# Fitting a minibinder to a HIT domain surface

A protein surface that mixes hydrophobic and charged groups poses a chemical problem: a binder must cover the oily parts while leaving the polar ones a partner or access to water. This site, on a HIT domain-containing protein from Wohlfahrtiimonas, sets phenylalanine, leucine and proline among acidic, basic and hydroxyl-bearing side chains.

Target sequence: MILDARIEQSTFFVAKLPLCNVYLQNESRFPWLVLVPRRDDVAELIDLSEVDQQQAMREMALTARVMQGLFSPDKLNVANLGNVVKQLHIHVVARFATDAAWPDPIWGKFSAPIAYSEAEAAALVKKLQAALVEVL

Starting binder, 64 residues: SPYDIDPETARKVLAMFAENGGSISSATIEELRELARAVGRTDLTDEEVREAATRGAISAVAKA

Predicted structure:
């Protein structure tokens, strides 16, 4: 599986789950993970086999629970879009009633991201990796 | 910018957050202004103060 360059360039690698790689989106306003199934030529969830669809759901749910435990958000937002990057990727976003976009969805809201510092991104990746490994 | 919050400031946000029952959304605007004052940001609007609190809570996870 070759990762789309736009995902690679906009994220930090977090973890390898049984089906998906997990990435942290470099957007510091929201805790935002992206899951990418390691399958070739997959654009839509229904392009996955039924077994892989079920596994993707389990890994999304596991990731969502980790996000909830770490960040205590007011809501989780889960979405597949793909209008720009066609490679299948699943967004899991922790939302706060005080966040910069509440109550709107975050997609399409801002013209440019606000990057993490290198040190903060590394520390968050470490926390996320540890939490994901703990629950595998 | 509310997004220039250092790690020790993030710990202060977490402490105030825990005192308010662990939810930033339960904090009054006056409590959030107190946080902004503690980090030297008296220049922020109410909306920016709310964003700063969110940023601080995220930063606190990185440091925990």
């Amino acid at each position: 599986m070759i990762l789309d360059a736009r995902i690679e360039q906009s994220t930090f690698f977090v973890a390898k789950l049984p089906l998906c790689n997990v990435y942290l989106q470099n957007e510091s306003r929201f805790p935002w993970l992206v899951l990418v199934p390691r399958r070739d030529d997959v654009a839509e969830l229904i392009d996955l086999s039924e077994v892989d669809q079920q596994q993707a759901m389990r890994e999304m749910a596991l990731t969502a629970r980790v996000m909830q435990g770490l960040f205590s958000p007011d809501k989780l937002n889960v979405a597949n879009l793909g209008n720009v990057v066609k490679q299948l990727h699943i967004h899991v976003v922790a939302r706060f009633a005080t966040d910069a976009a509440w109550p709107d969805p975050i997609w399409g809201k801002f013209s440019a991201p606000i990057a993490y510092s290198e040190a903060e991104a590394a520390a968050l990746v470490k926390k996320l990796q540890a939490a994901l490994v703990e629950v595998l | 910018s509310p997004y220039d919050i250092d790690p020790e400031t993030a710990r202060k946000v977490l402490a105030m957050f825990a005192e308010n029952g662990g939810s930033i959304s339960s904090a009054t605007i006056e409590e959030l202004r107190e946080l902004a004052r503690a980090v030297g940001r008296t220049d922020l609007t109410d909306e920016e103060v709310r964003e700063a609190a969110t940023r601080g809570a995220i930063s606190a996870v990185a440091k925990a």

All structures and binding outcomes here come from computation, and none from measurement.

The starting binder engages mainly through helix 3, where I58, V61 and A62 meet hydrophobic side chains and R55 pairs with target E120. Target residues are always identified as such, and all others belong to the binder. Each variant is made from, and compared with, the best design so far.

## 1. Y3R

Arginine replaces Y3, a loop residue resting against target R29 and I114. In this model, Y3R appears to leave the binder no better or worse at binding, and it is not kept. R3 finds no lasting contact, which suggests that the tyrosine's packing contributes little.

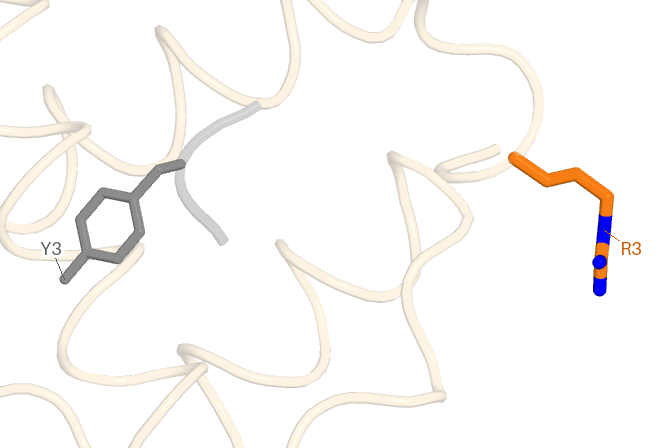
Y3R, with the old binder laid onto the new pose, the old side chain gray and the new one orange; target residues, blue in close-ups, are too distant to appear. Dashes in these pictures mark polar contacts in a single prediction; the text follows the consensus of the predictions, so the two can differ.

## 2. A57Y

Tyrosine replaces A57, which sits on helix 3 without a consistent target contact. Carrying A57Y, the design is predicted to be a stronger binder, and it becomes the best design so far.

Y57 lies against target F71 and F96 and hydrogen-bonds to the backbone of that F71. The ring probably fills space that alanine cannot reach. Elsewhere, R55 gains a hydrogen bond to target S28 and K63 meets target A123, while the A64 backbone loses its bond to target K127.

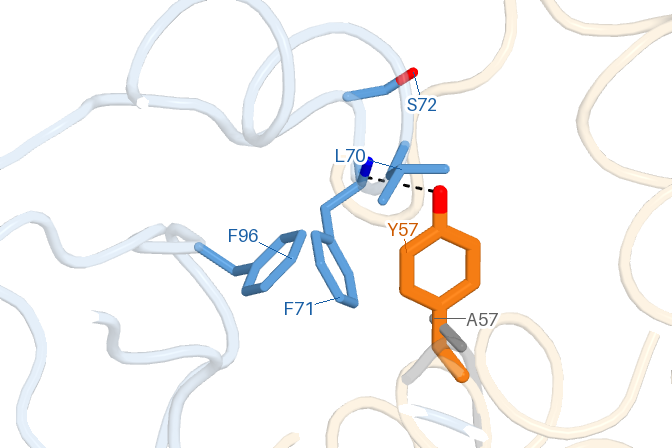
A57Y beside target L70, F71, S72 and F96.

## 3. I24A+R50Q

Loop residue I24, which touches target F96, becomes alanine, and R50 on helix 3, which touches target T98, becomes glutamine. According to the prediction, this variant binds far worse than the best design so far.

Q50 still meets target T98, but A24 only grazes that residue and no longer covers target F96. K63 also leaves target A123. Lost hydrophobic packing is a plausible cause, although the two substitutions cannot be judged separately.

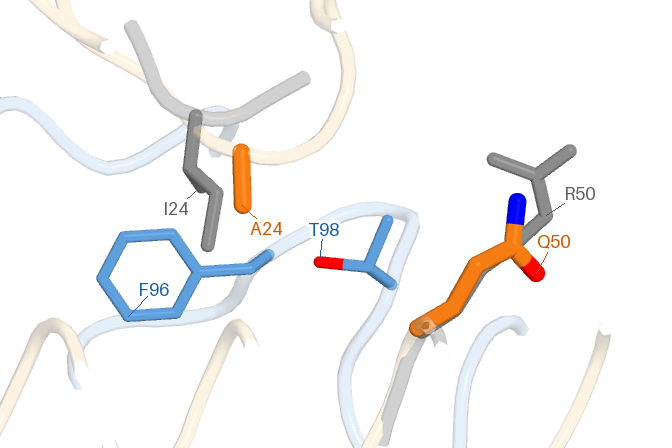
I24A+R50Q with target F96 and T98.

## 4. R55H

Histidine replaces R55 on helix 3, which forms a salt bridge with target E120 and both touches and hydrogen-bonds to target S28. R55H greatly weakens predicted affinity. The variant cannot be placed reliably on the target. Histidine, shorter and mostly neutral, probably cannot reproduce arginine's reach or charge pairing.

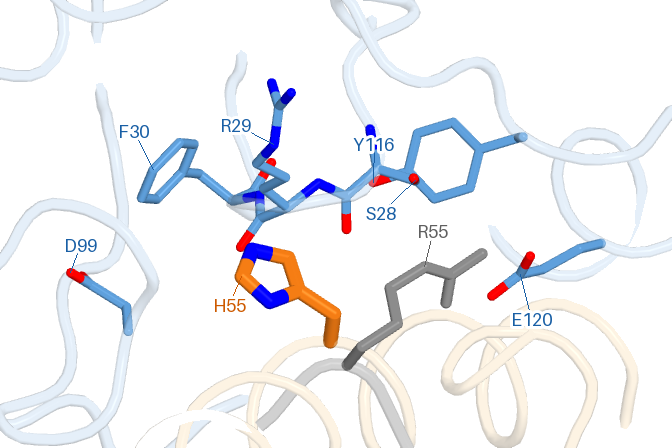
R55H laid onto the earlier design's pose, with target S28, R29, F30, D99, Y116 and E120.

## 5. A62T

Threonine replaces A62, whose methyl group meets target L124 near the end of helix 3. The modelled interaction suffers badly. T62 touches target A123 and L124, but S59 loses its hydrogen bond to target E120, V61 leaves target L70, and K63 leaves target A123. The branched side chain may nudge the helix out of a close fit.

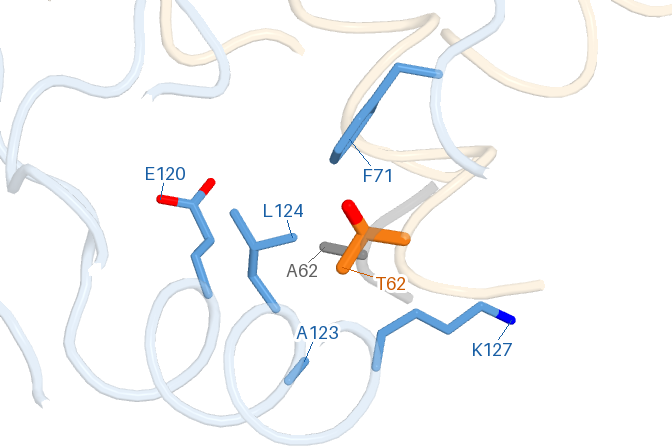
A62T among target F71, E120, A123, L124 and K127.

## 6. Y57E

Glutamate replaces Y57, the ring lying against target F71 and F96. The computed result is a large loss in affinity. No dependable bound arrangement emerges, but the likely cost is trading aromatic packing for a charge beside hydrophobic rings.

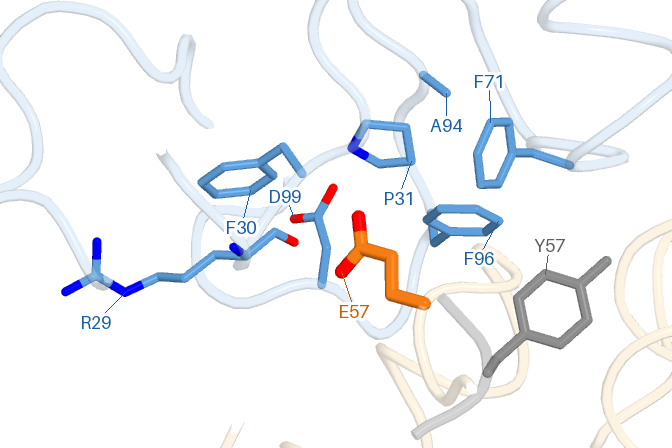
Y57E superimposed on the earlier design's pose, with target residues including F30, P31, F71 and F96.

## 7. V61D

Aspartate replaces V61, which contacts target L70 and F71 from helix 3. In this model, V61D appears to leave the binder much worse at binding. Its position on the target is uncertain. Burying a carboxylate here would presumably strip away its water without supplying a polar partner.

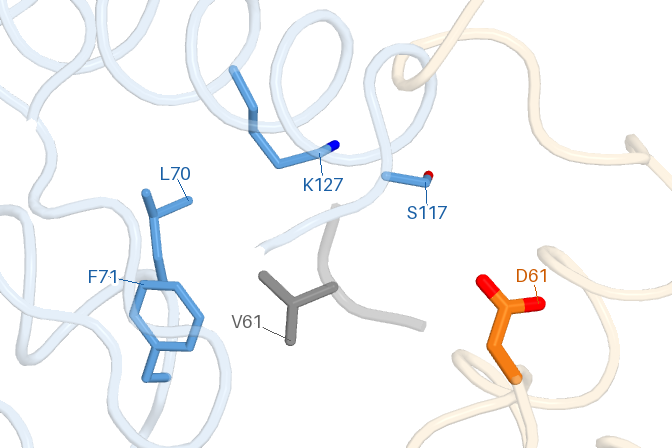
V61D laid onto the earlier design's pose, with target L70, F71, S117 and K127.

## 8. V61I

The same valine, against target L70 and F71, now becomes isoleucine. Carrying V61I, the binder is expected to bind about as well as the best design so far, and valine stays.

I61 touches target F71, and its backbone hydrogen-bonds to target K127. Meanwhile, K63 leaves target A123 and D4 approaches the like charge of target E120. The position seems to tolerate a slightly larger hydrophobic group without net benefit.

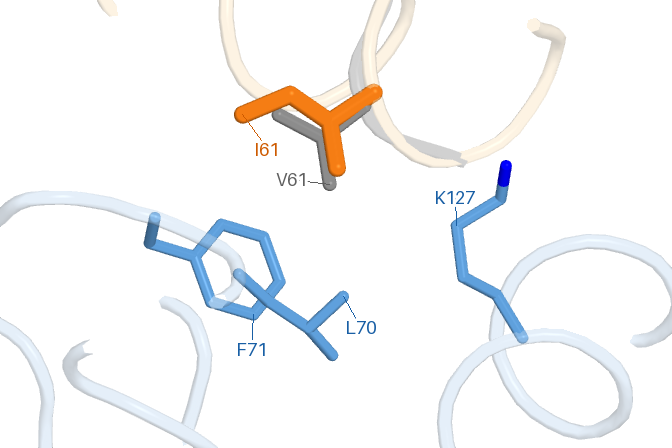
V61I beside target L70, F71 and K127.

## 9. A62L

Leucine replaces A62, the small helix 3 residue against target L124. According to the prediction, the A62L variant binds far worse. L62 reaches target F71 as well as L124, yet S59 parts from target E120 and V61 from target L70. Threonine causes those same losses, suggesting that extra bulk here disturbs neighbouring contacts whatever its polarity.

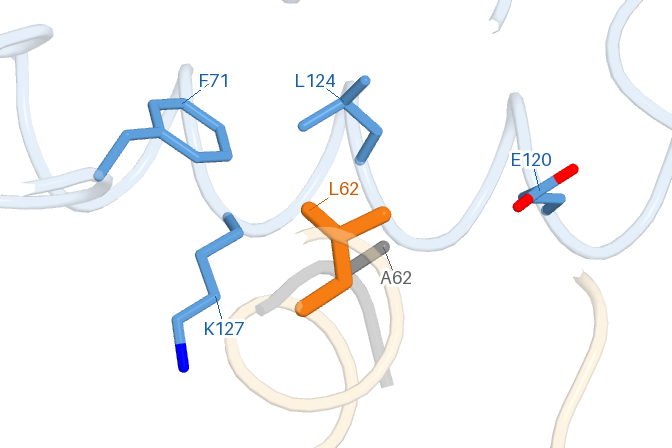
A62L with target F71, E120, L124 and K127.

## 10. Y57N

Asparagine replaces Y57, which bonds to the target backbone and covers target F71 and F96. Y57N sharply reduces predicted affinity. The variant has no trustworthy placement on the target. Since asparagine is neutral, charge alone is unlikely to explain this position's behaviour, and the missing ring is the common factor.

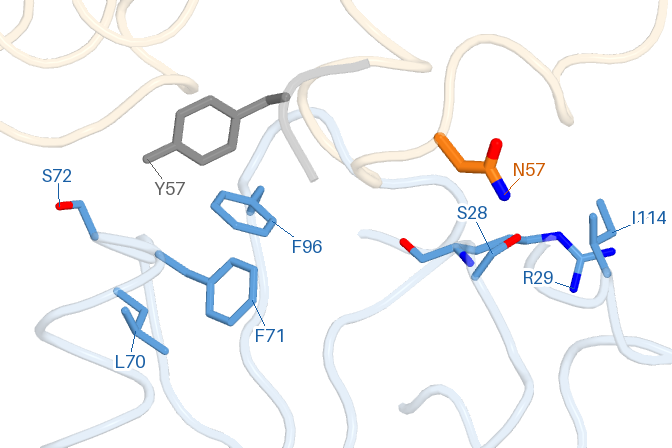
Y57N overlaid on the earlier design's pose, with target residues including L70, F71, S72 and F96.

## 11. S23D+S25Q

Two loop serines change: S23, which brushes target S72 and D74, becomes aspartate, and S25, which hydrogen-bonds to target D74, becomes glutamine. The predicted interaction suffers severely.

D23 holds no stable contact, while Q25 leans on target D74 and bonds instead to the backbone of target S72. Repulsion between the aspartates or the rerouted hydrogen bond could be responsible, but neither substitution is tested alone.

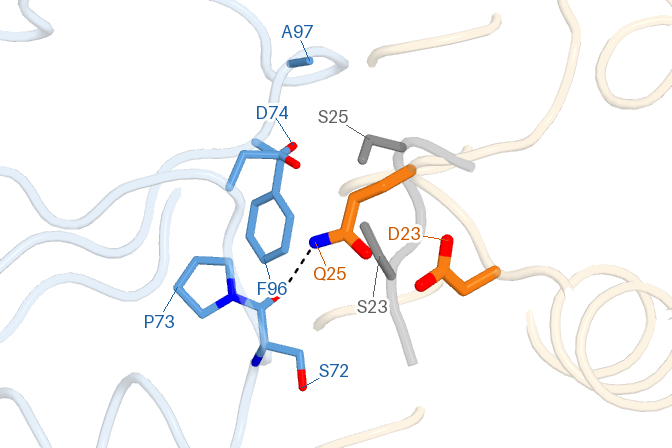
S23D+S25Q near target S72, P73, D74, F96 and A97.

## 12. D4K

Lysine reverses the charge of D4, a loop residue that only skims target S117 and A119. The calculation returns a large loss in affinity. K4 has no persistent target partner, and K63 loses touch with target A123. These small contact changes do not explain so large an effect.

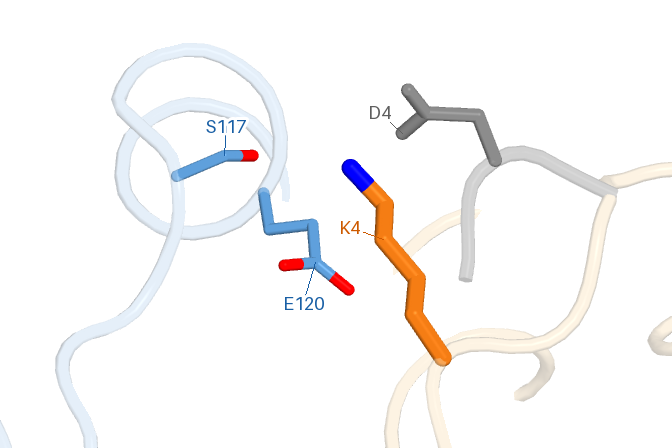
D4K, with the old binder laid onto the new pose, near target S117 and E120.

## 13. Y57M

Methionine takes the place of Y57 against target F71 and F96. In this model, Y57M appears to leave the binder worse at binding.

M57 retains contact with target F96 but loses both packing and hydrogen bonding with target F71. I24 and K63 leave target F96 and A123, respectively, while Y3 meets target R29 and I114 and the A64 backbone bonds to target K127. The predicted penalty is milder than with glutamate or asparagine, so a flexible hydrophobic chain probably does part of tyrosine's job.

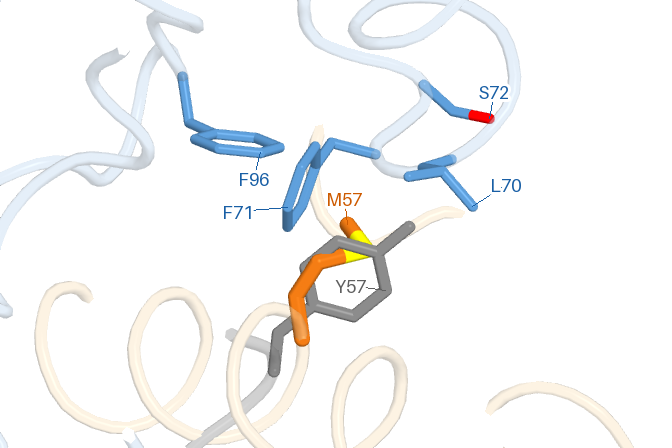
Y57M beside target L70, F71, S72 and F96.

## 14. I58M

Methionine replaces I58, which sits on helix 3 against target F30 and P31. Carrying I58M, the design is predicted to be a far weaker binder. M58 touches the same residues, so the contacts alone offer no explanation. Isoleucine's branched, less flexible shape may fit more snugly.

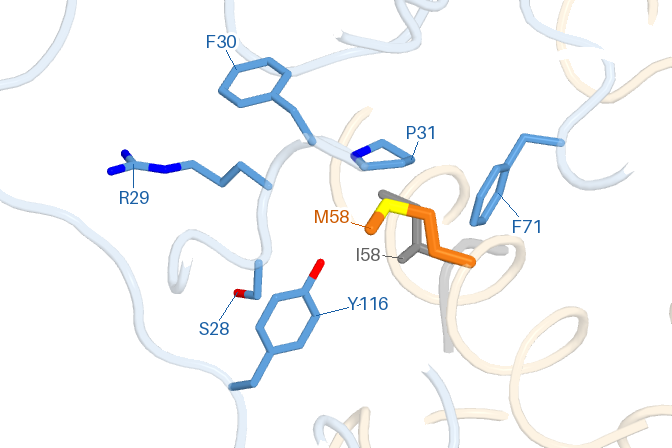
I58M among target S28, R29, F30, P31, F71 and Y116.

## 15. I58Q

Glutamine now replaces I58 at target F30 and P31. According to the prediction, this variant binds much worse than the best design so far. Its bound geometry is unresolved. Like methionine, glutamine lacks isoleucine's compact shape, and its polar amide probably suits this hydrophobic patch poorly.

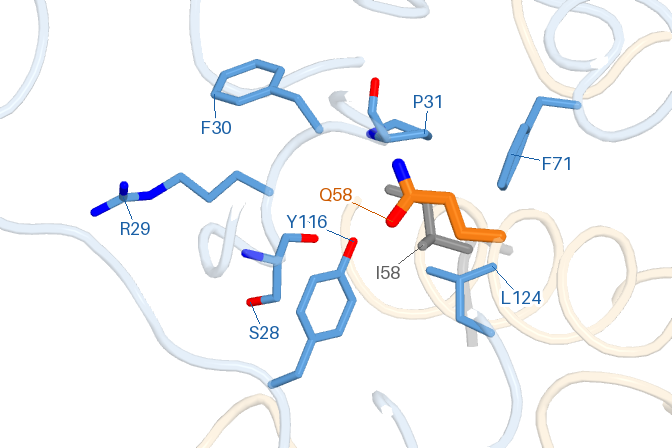
I58Q laid onto the earlier design's pose, with target residues including F30, P31, F71 and Y116.

## 16. A38E

Glutamate replaces A38 on helix 2, which has no regular contact with the target. A38E improves predicted affinity and is carried forward with A57Y. E38 makes no steady contact either, so the interface does not explain the gain. An effect on helix stability or overall charge is possible.

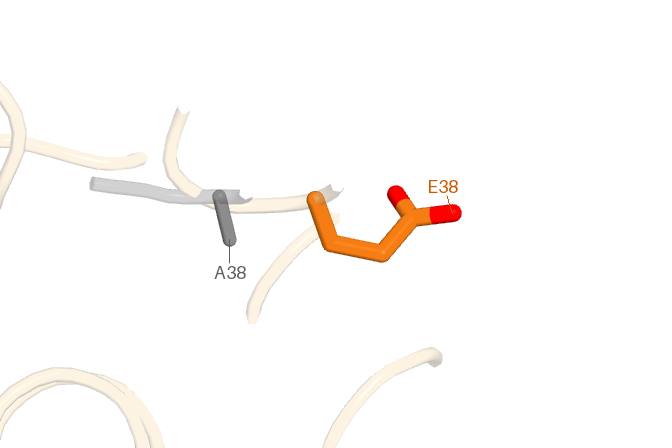
A38E, with no target residue near enough to draw.

## 17. D43G+T45S

Glycine replaces D43 and serine replaces T45, both loop residues without lasting target contacts. The modelled interaction benefits, and both substitutions are kept. Neither new residue settles against the target, leaving the gain unexplained by contacts. The altered loop may help position helix 3, but neither substitution can be credited individually.

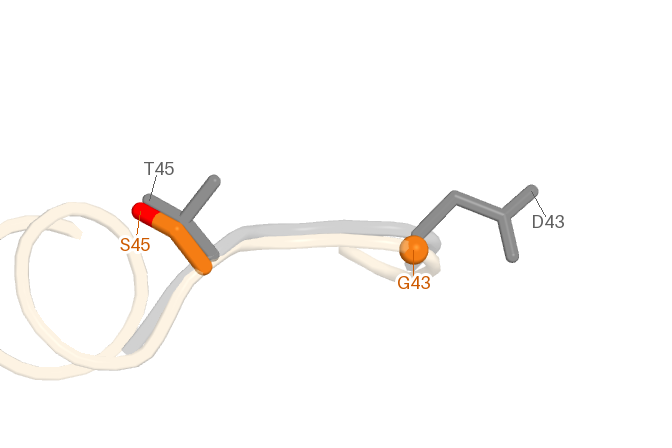
D43G+T45S, with no target residue near enough to draw.

## What this target wants from a binder

The best design overall carries A38E+D43G+T45S+A57Y and is predicted to bind far better than the starting design, with a confidently modelled interface.

Final sequence: SPYDIDPETARKVLAMFAENGGSISSATIEELRELAREVGRTGLSDEEVREAATRGYISAVAKA

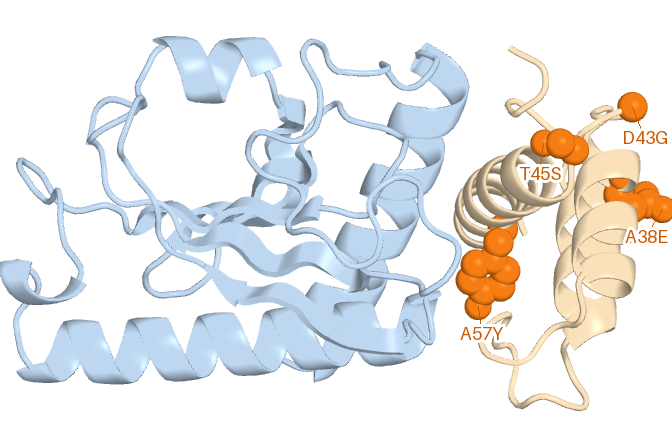
The whole final complex, with the target pale blue, the binder pale orange and the side chains that differ from the start as orange spheres.

The predictions favor a closely fitted hydrophobic face on helix 3. Among the residues tried, that means tyrosine at 57 against target F71 and F96, isoleucine at 58 against target F30 and P31, valine or isoleucine at 61 beside target F71, and a small alanine at 62 against target L124. Alongside this face, they favor a long, positive arginine at 55 to reach target E120 and S28.

The final model also retains T54, never varied, which hydrogen-bonds to target T98. In the loop, S23, I24 and S25 meet target S72, F96 and D74, respectively, although the case for keeping them rests on paired substitutions.

The predictions disfavor losing the ring at 57, methionine or glutamine at 58, negative charge at 61, extra bulk at 62, histidine at 55 and lysine at 4. Away from the interface, they favor E38 and the G43 and S45 pair, for reasons the contacts do not reveal.